A tyrosine sits in a loop of our target, with acidic residues on either side and a stretch of leucines and isoleucines nearby. The target is immunity protein 50 of a polymorphic toxin system, from an unclassified Sphingobacterium, and our binder is a nanobody. Every structure and binding outcome here comes from computation, with no experiment behind it.

The target: MKRIKNVENITSIYSTWKPSDIAFVKSLEWSIQNVVMVFYCQLRESVDGWPNTSEDFFEVSIIFENISSFKLDFSSAGLQLISGFDILDISDNGLEKINFQIEDYENDSINFCCEEVEINEVSNPVKISIG

The starting nanobody: QVQLVESGGGLVQAGGSLRLSCGASGTIEIVLRQGWYRQASGKQRELVASININGTQYYADSVKGRFTISRDNAKNTVYLQMNSLKPEDTAVYYCKAMGFDDNLVEYYWGQGTQVTVSS

Structure prediction before any mutation:
């Protein structure tokens, strides 16, 4: 369960944070077998009215190491909403170098495996522009 | 080929309860997520509840506090306990599983079971 590196970088500020608080993909940078994604997050207490684009978001940068089976189906002209983002710890399943499955359980817009997940940076709250 | 089979649907009066079950006709090597969706006549299919491999549960706002998803890992069976049913819960309920087999993600759906809540 606690295999995500540096998760305390988020939870020390946002103690109830869950992967499903990820709302939008801000950026994605792919380098060989690693992906760094920056997300706009907003704490989610209910499904209705989330995300609220009139309120602030915080940014979370996450490094996904040794990616496999990467599939991306984004169709938005602007910021891509991921309403069902989840990071699943599957390290106990005996799979070689596959410890995490990343998914969108609502719309299947993103799906991949990786060996390690590391929280890099967490920003102060920002306003975002939805074009 | 794995098939999901729902059971437990039917007609019930408002305020009543039903328990849906979903079993599989075969083996899914790793089950990443199991859930219940529903589709009312003329509406889009919506997520009702799900449970992931790590035990985390998710619920639609309209069912929180009334519905409970649970899983029997030994039987590979997922349940939806539906209490305090309302007429707006009337829909066809579908079981879904997200499996991971031979490094491929596969989705499995049941055929659906009708739940009708009369006033």
């Amino acid at each position: 369960m606690k295999r995500i590196k540096n998760v305390e970088n988020i939870t020390s500020i946002y103690s109830t944070w869950k992967p499903s608080d990820i709302a939008f993909v801000k950026s994605l940078e792919w380098s060989i077998q690693n992906v760094v994604m920056v997300f706009y997050c907003q704490l989610r207490e209910s499904v209705d009215g989330w995300p609220n684009t009139s309120e602030d978001f915080f940014e979370v940068s996450i490094i996904f190491e040794n990616i496999s089976s990467f599939k991306l189906d984004f169709s938005s002209a602007g910021l891509q909403l991921i309403s069902g983002f989840d990071i699943l710890d599957i390290s106990d399943n005996g799979l070689e170098k596959i410890n995490f499955q990343i998914e969108d359980y609502e719309n299947d817009s993103i799906n991949f495996c990786c060996e390690e997940v590391e929280i890099n940076e967490v920003s102060n709250p920002v306003k975002i522009s939805i074009g | 080929q794995v098939q999901l089979v729902e059971s437990g649907g039917g007609l019930v009066q408002a305020g009543g309860s039903l328990r849906l079950s979903c079993g599989a006709s075969g083996t899914i090597e790793i089950v990443l997520r199991q859930g219940w969706y529903r589709q009312a006549s003329g509406k889009q299919r919506e997520l009702v509840a799900s449970i992931n491999i790590n035990g985390t549960q998710y619920y639609a706002d309209s069912v929180k506090g009334r519905f409970t998803i649970s899983r029997d890992n030994a039987k590979n069976t997922v349940y939806l306990q539906m209490n305090s049913l309302k007429p707006e819960d009337t829909a066809v309920y579908y079981c879904k599983a997200m499996g991971f087999d031979d490094n491929l993600v596969e989705y499995y759906w049941g055929q659906g079971t009708q739940v009708t809540v009369s006033s």

Numbering runs sequentially along each chain, without an antibody scheme. At the outset, the binder's R33 forms salt bridges with target D86 and E103, while its Y37, L47 and Y58 gather around that tyrosine, Y105. The binder's I30, I53 and F100 cover the hydrophobic stretch. Each variant changes the baseline, meaning the best design so far.

## Aromatics across the loops

We begin with L32Y+N52H+Y58W+N103Y, and predicted binding worsens sharply. In the baseline, binder L32 rests on target L88 and Q101, N52 and Y58 hydrogen-bond to target D86, and N103 bonds through its backbone to target S69. The variant has no reliable placement. All four side chains grow, so crowding is plausible, but we cannot single one out.

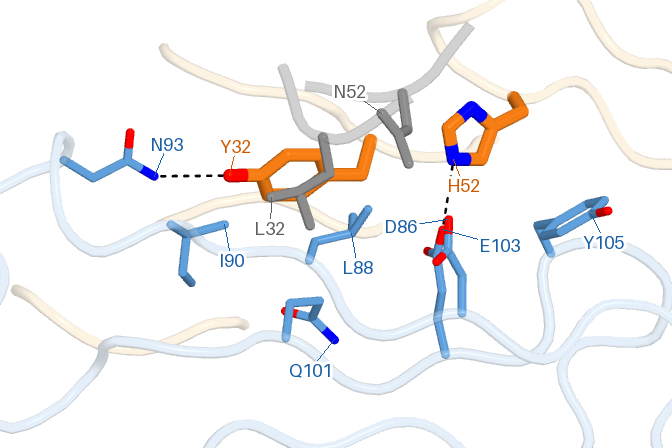
L32Y and N52H near target D86, L88 and Q101, with old side chains gray, new ones orange and target residues blue. Each close-up shows one of several predicted models, with close polar atoms joined by dashes; the description keeps to bonds found in a majority of the models.

## A lysine in CDR3

The binder bearing M98K+V105L is predicted to outperform the baseline. M98 merely lay against target E103. Lysine offers similar reach with a positive tip, forming a salt bridge there and hydrogen bonds to target Q101 and N111. The longer L105 reaches target S69. Binder K96 also pairs with target D108, though N52 loses its bond to D86. Charge matching probably helps, and we carry both changes forward.

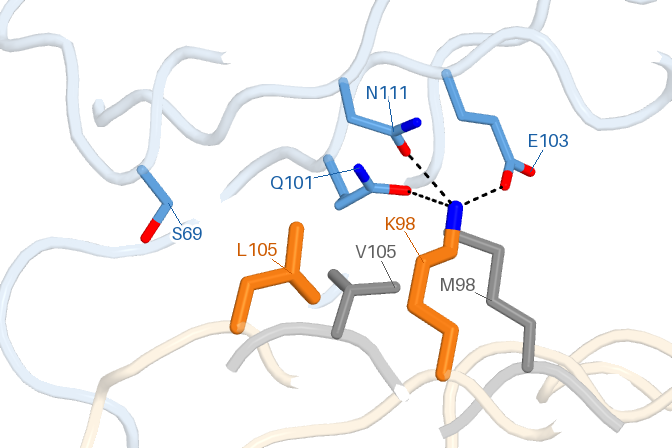
M98K and V105L with target S69, Q101, E103 and N111.

## An isomer and an acid

For the modelled complex, I30L+L104E reduces affinity. In CDR1, I30 touches target N93 and L95, while leucine, branching differently, keeps only N93. Binder F100 also slips off target I90. Position 104 has no lasting contact either way, so thinner hydrophobic coverage is the likelier explanation.

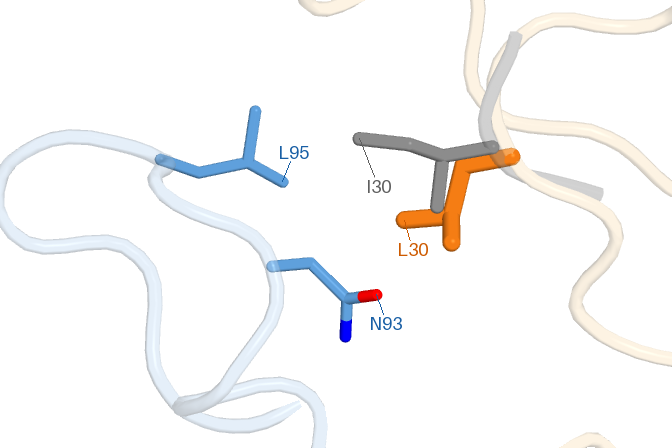
I30L beside target N93 and L95.

## Glutamine beside the tyrosine

What Y58Q+N103M does to predicted binding is leave it about as is. In CDR2, Q58 still lies against target Y105 and adds a hydrogen bond to it, while M103 gives up the asparagine's bond to the backbone of target E96. Position 58 apparently can do without a ring. We keep the baseline.

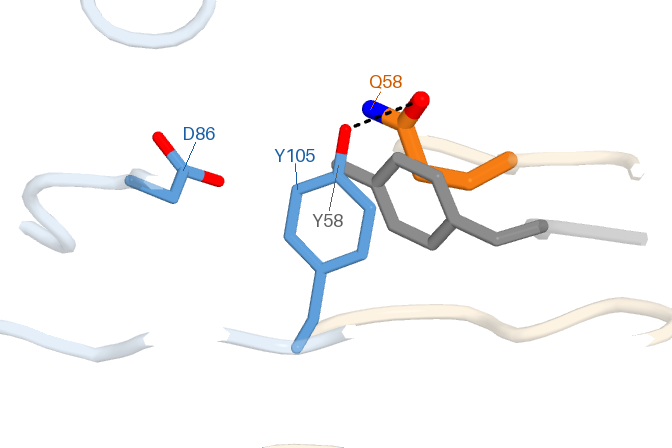
Y58Q with target D86 and Y105.

## One smaller, one larger

L32S+N52W greatly weakens predicted binding. Binder L32 had been resting on target I90 and Q101, with N52 just grazing target D86 and L88. Now the model cannot settle on a pose. Serine removes hydrophobic surface and tryptophan demands room, and either could be responsible.

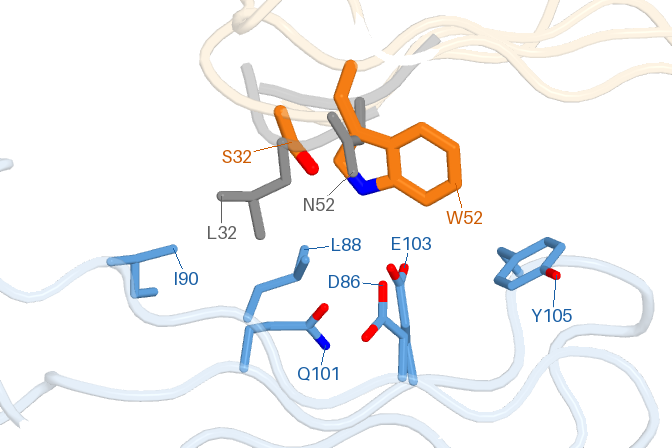
N52W and L32S, laid onto the baseline's pose, near target D86, L88, I90 and Q101.

## Trimming two CDR3 rings

Next comes F100L+Y107S, and predicted binding improves. That is surprising from these positions alone. L100 only brushes target I90, L95, I98 and C113, which phenylalanine covered, and S107 abandons the tyrosine's contacts with target K71 and N111.

Look at their neighbors, though. Binder K98 trades its bond to target Q101 for a salt bridge with D108, and binder L105 gains a backbone bond to target S69 and contact with N111. Perhaps smaller side chains let the loop seat better. Both changes join the baseline.

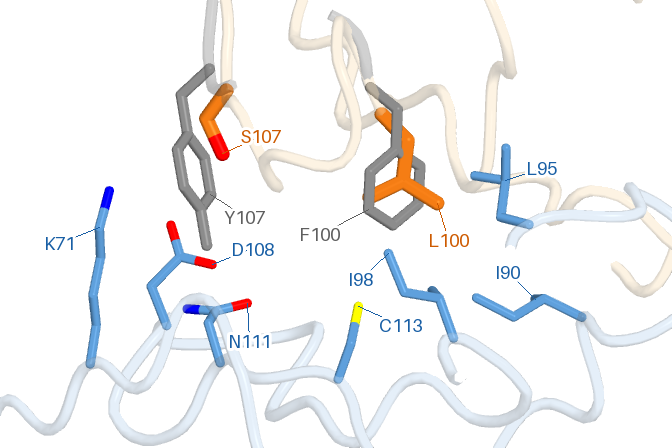
F100L and Y107S with target K71, I90, L95, I98, N111 and C113.

## Reworking the center

The binder bearing L32F+R33W+Y58D+N103V falls far below the baseline in predicted binding. No dependable pose emerges. Tryptophan cannot replace R33's salt bridges to target D86 and E103, and D58 puts negative charge where tyrosine bonded to target E106. Both look ill suited to an acidic surface, but the other two changes may contribute.

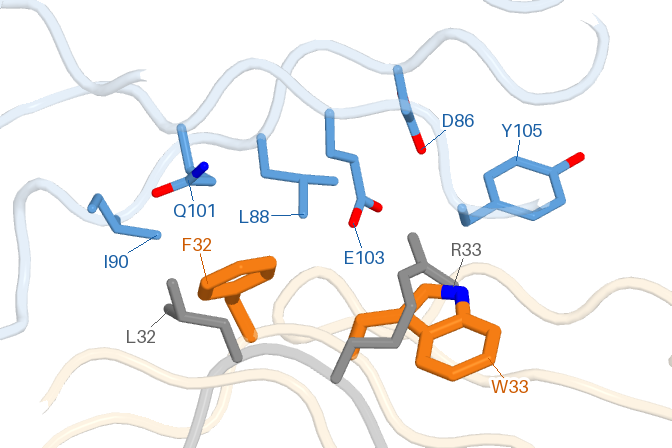
L32F and R33W near target D86, I90, Q101, E103 and Y105.

## Two changes in CDR2

In the computed complex, I53L+Y58H is roughly neutral for affinity. L53 sits on target L88 just as isoleucine did. H58 stays against target Y105 and hydrogen-bonds to it, replacing the tyrosine's bond to target E106. This looks like an even trade, and the baseline stands.

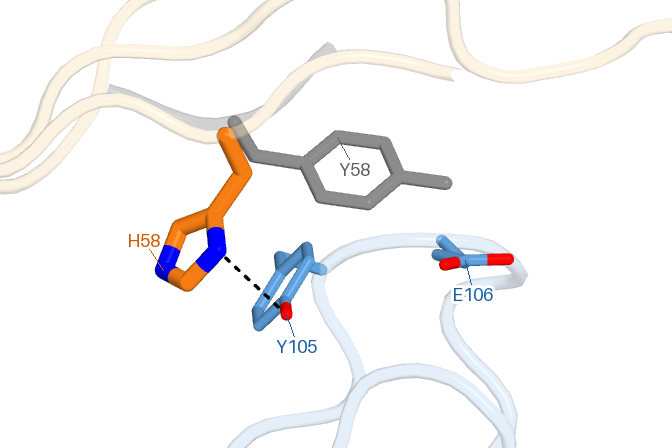
Y58H beside target Y105 and E106.

## A different positive charge

What R33K+L104H does to predicted binding is weaken it. Arginine's broad, flat tip spans target D86 and E103, and the residue also lies against Y105. Lysine keeps only E103, and binder K98 loses its bridge to target D108. Position 104 hardly meets the target either way, so charge alone seems insufficient at 33.

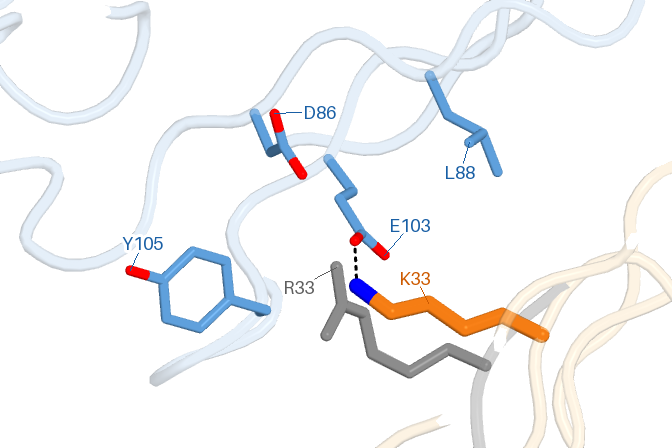
R33K with target D86, E103 and Y105.

## Valine and arginine

L32V+N52R weakens modelled binding. Yet V32 retains target I90 and Q101, and R52 keeps target L88 while adding a salt bridge to D86. Binder D61 does come near target D48, a like charge, but the contacts do not clearly explain the loss. An extra salt bridge is no guarantee.

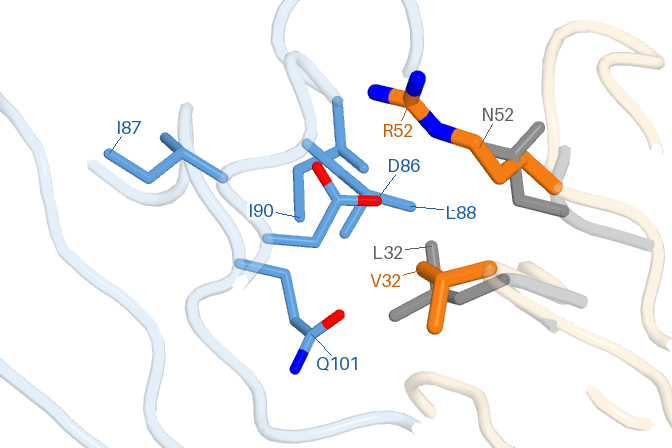
L32V and N52R with target D86, L88, I90 and Q101.

## Glutamine and tryptophan

Now consider R33Q+L100W, where predicted binding drops steeply. The model finds no convincing arrangement. Glutamine removes the charge facing target D86 and E103, while tryptophan brings bulk to the patch around target L95 and I98, which leucine only skimmed. Either might unseat the binder.

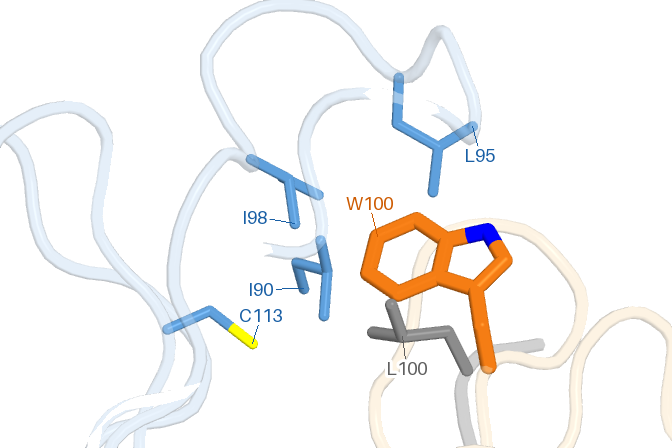
L100W, laid onto the baseline's pose, near target I90, L95, I98 and C113.

## Phenylalanine and methionine

The binder bearing L32F+L105M is expected to underperform the baseline by a wide margin. F32 keeps target I90 and Q101 and reaches C113. M105 still touches target S69, N111 and F112, but loses C113 and the backbone bond to S69. Branched leucine may hold CDR3 in place better than flexible methionine, though the ring could share the blame.

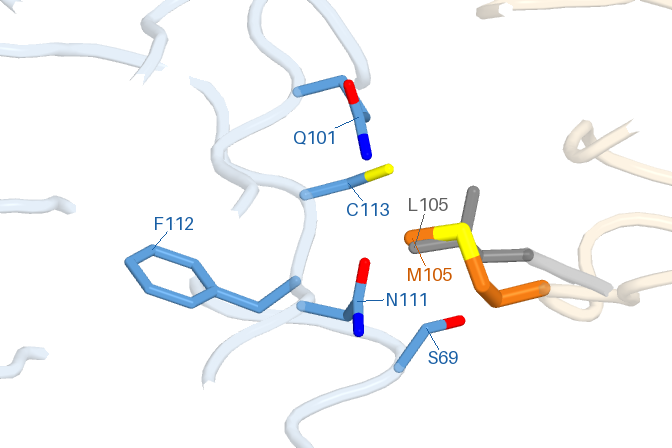
L105M with target S69, N111, F112 and C113.

## A pair of phenylalanines

For the modelled complex, L32F+L100F lowers affinity. F32 meets the same target residues as leucine, and F100 presses onto target L95, I98 and C113. Meanwhile, binder L105 loses target F112 and its backbone bond to S69, and binder N103 leaves target I98. Bulk here again seems to come at the expense of the rest of CDR3.

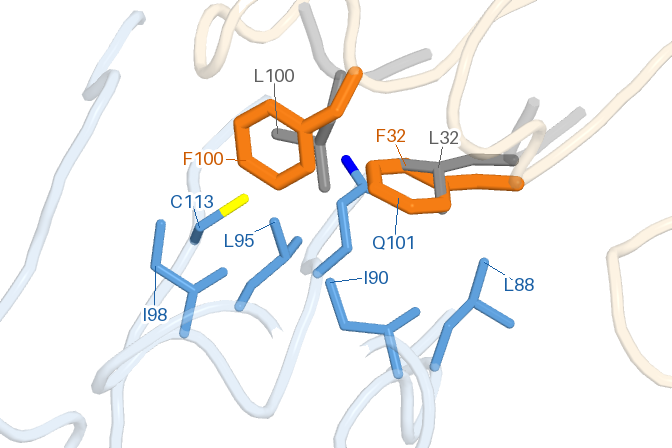
L100F and L32F with target I90, L95, I98, Q101 and C113.

## Histidines and acids

What N52D+N54H+Y58H+L104E does to predicted binding is strengthen it. N54 only grazed target L88, whereas H54 hydrogen-bonds to the backbone of target D89. H58 again swaps a bond to target E106 for one to Y105. D52 stays on target L88 despite the like charge of nearby D86, and E104 remains peripheral.

Since Y58H appeared in a neutral variant, H54 is a tempting explanation, but nothing isolates it. All four changes enter the baseline.

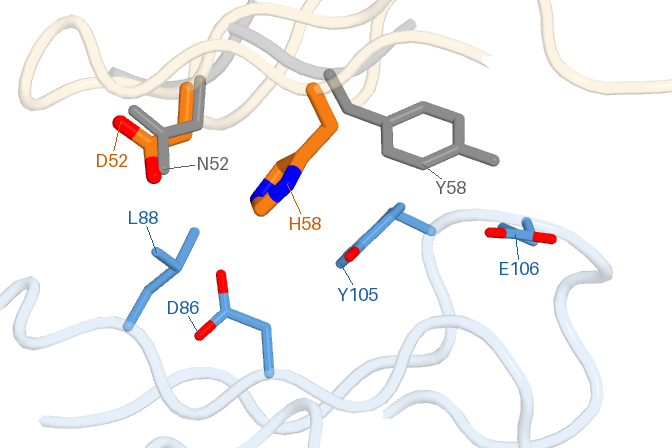
Y58H and N52D with target D86, L88, Y105 and E106.

## Moving the arginine

R33Q+K96R weakens predicted binding. In CDR3, R96 preserves the lysine's salt bridge to target D108. Q33, however, loses both of arginine's bridges and its contact with target Y105, barely reaching E103. Binder H58 also loses its bond to Y105. The damage probably starts at position 33.

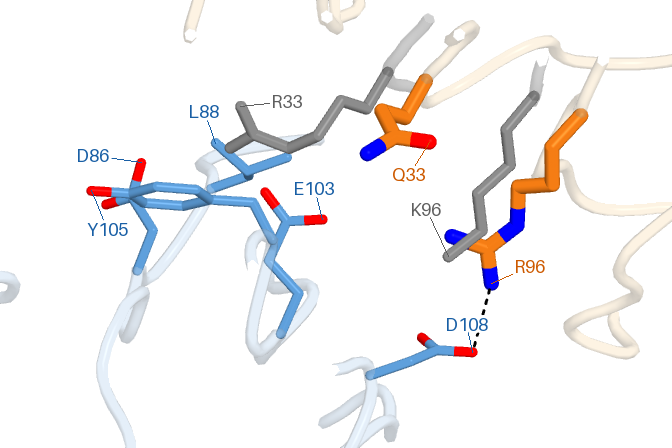
R33Q and K96R with target D86, E103, Y105 and D108.

## Threonines and rings

With L32T+R33H+H58F+E104T, predicted binding holds. T32 gives up target I90 but hydrogen-bonds to Q101. H33 loses the salt bridges, yet bonds to target E103 and stays against Y105. F58 touches that tyrosine without a hydrogen bond, and T104 remains marginal. Binder E106 also pairs with target K71.

So arginine is replaceable in this company, perhaps because histidine, unlike lysine or glutamine, keeps hold of both E103 and Y105. The baseline stays.

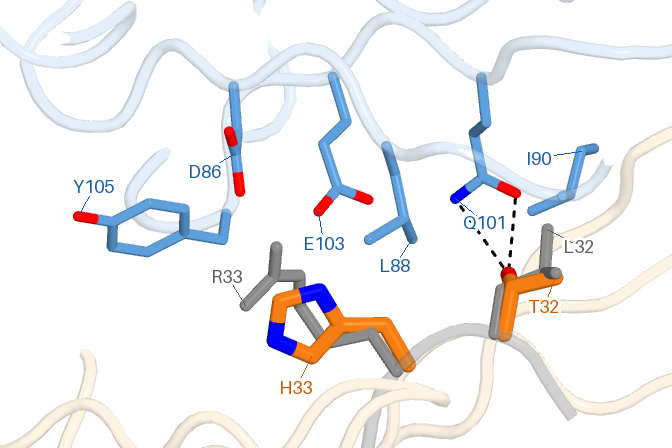
R33H and L32T with target D86, I90, Q101, E103 and Y105.

## Arginine and methionine

L32R+L105M brings a large fall in predicted binding. R32 keeps target I90 and hydrogen-bonds to N93 and Q101, but binder I30 loses target L95. M105 loses the backbone bond to target S69 and most of leucine's packing. Both L105M variants fare very badly, which suggests leucine matters, although each also changes position 32.

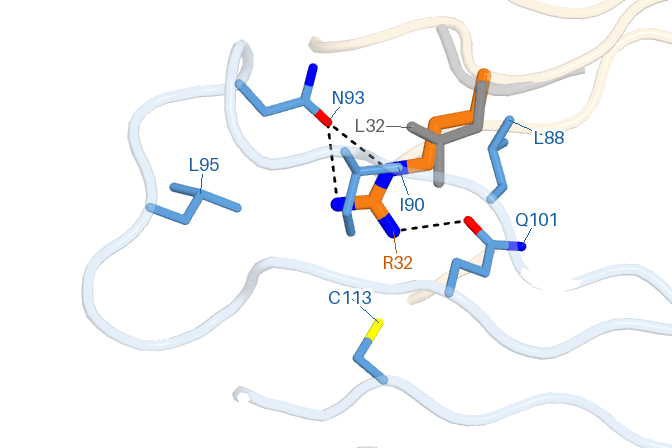
L32R with target I90, N93, L95 and Q101.

The best design overall therefore carries N52D+N54H+Y58H+M98K+F100L+L104E+V105L+Y107S. It has a confidently modelled interface and is predicted to bind far better than the start.

Its sequence: QVQLVESGGGLVQAGGSLRLSCGASGTIEIVLRQGWYRQASGKQRELVASIDIHGTQHYADSVKGRFTISRDNAKNTVYLQMNSLKPEDTAVYYCKAKGLDDNELESYWGQGTQVTVSS

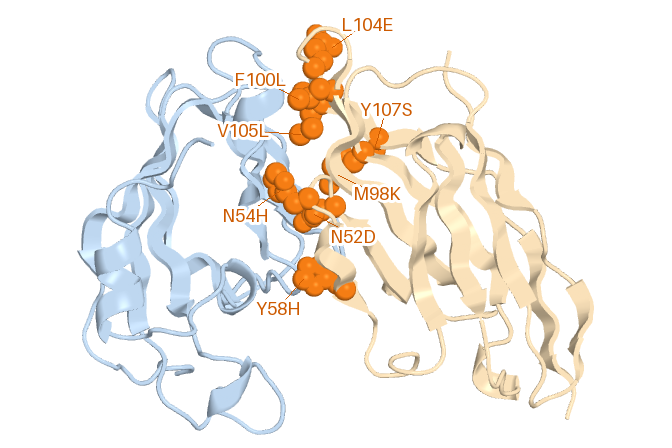
The whole final complex, with the target pale blue, the binder pale orange and side chains that differ from the start as orange spheres.

So what does this target want? The predictions favor positive side chains facing its acids: binder R33 across D86 and E103, K98 between E103 and D108, and K96 at D108. Around target Y105, they favor keeping binder Y37 and L47, with histidine at 58, though other rings and glutamine seem tolerated there. A histidine at 54 can reach the backbone of target D89.

For packing, they favor moderate, branched side chains: binder I30 on target L95, L32 on I90 and Q101, and L105 against N111, F112 and C113, its backbone bonded to S69. Leucine at 100 and serine at 107 appear to leave CDR3 room to settle.

The predictions discourage large side chains at binder positions 32, 52 and 100, methionine at 105, and replacements at 33 that lose target Y105. These lessons all come from combined changes, so treat each as a hypothesis, and check what a new side chain costs its neighbors.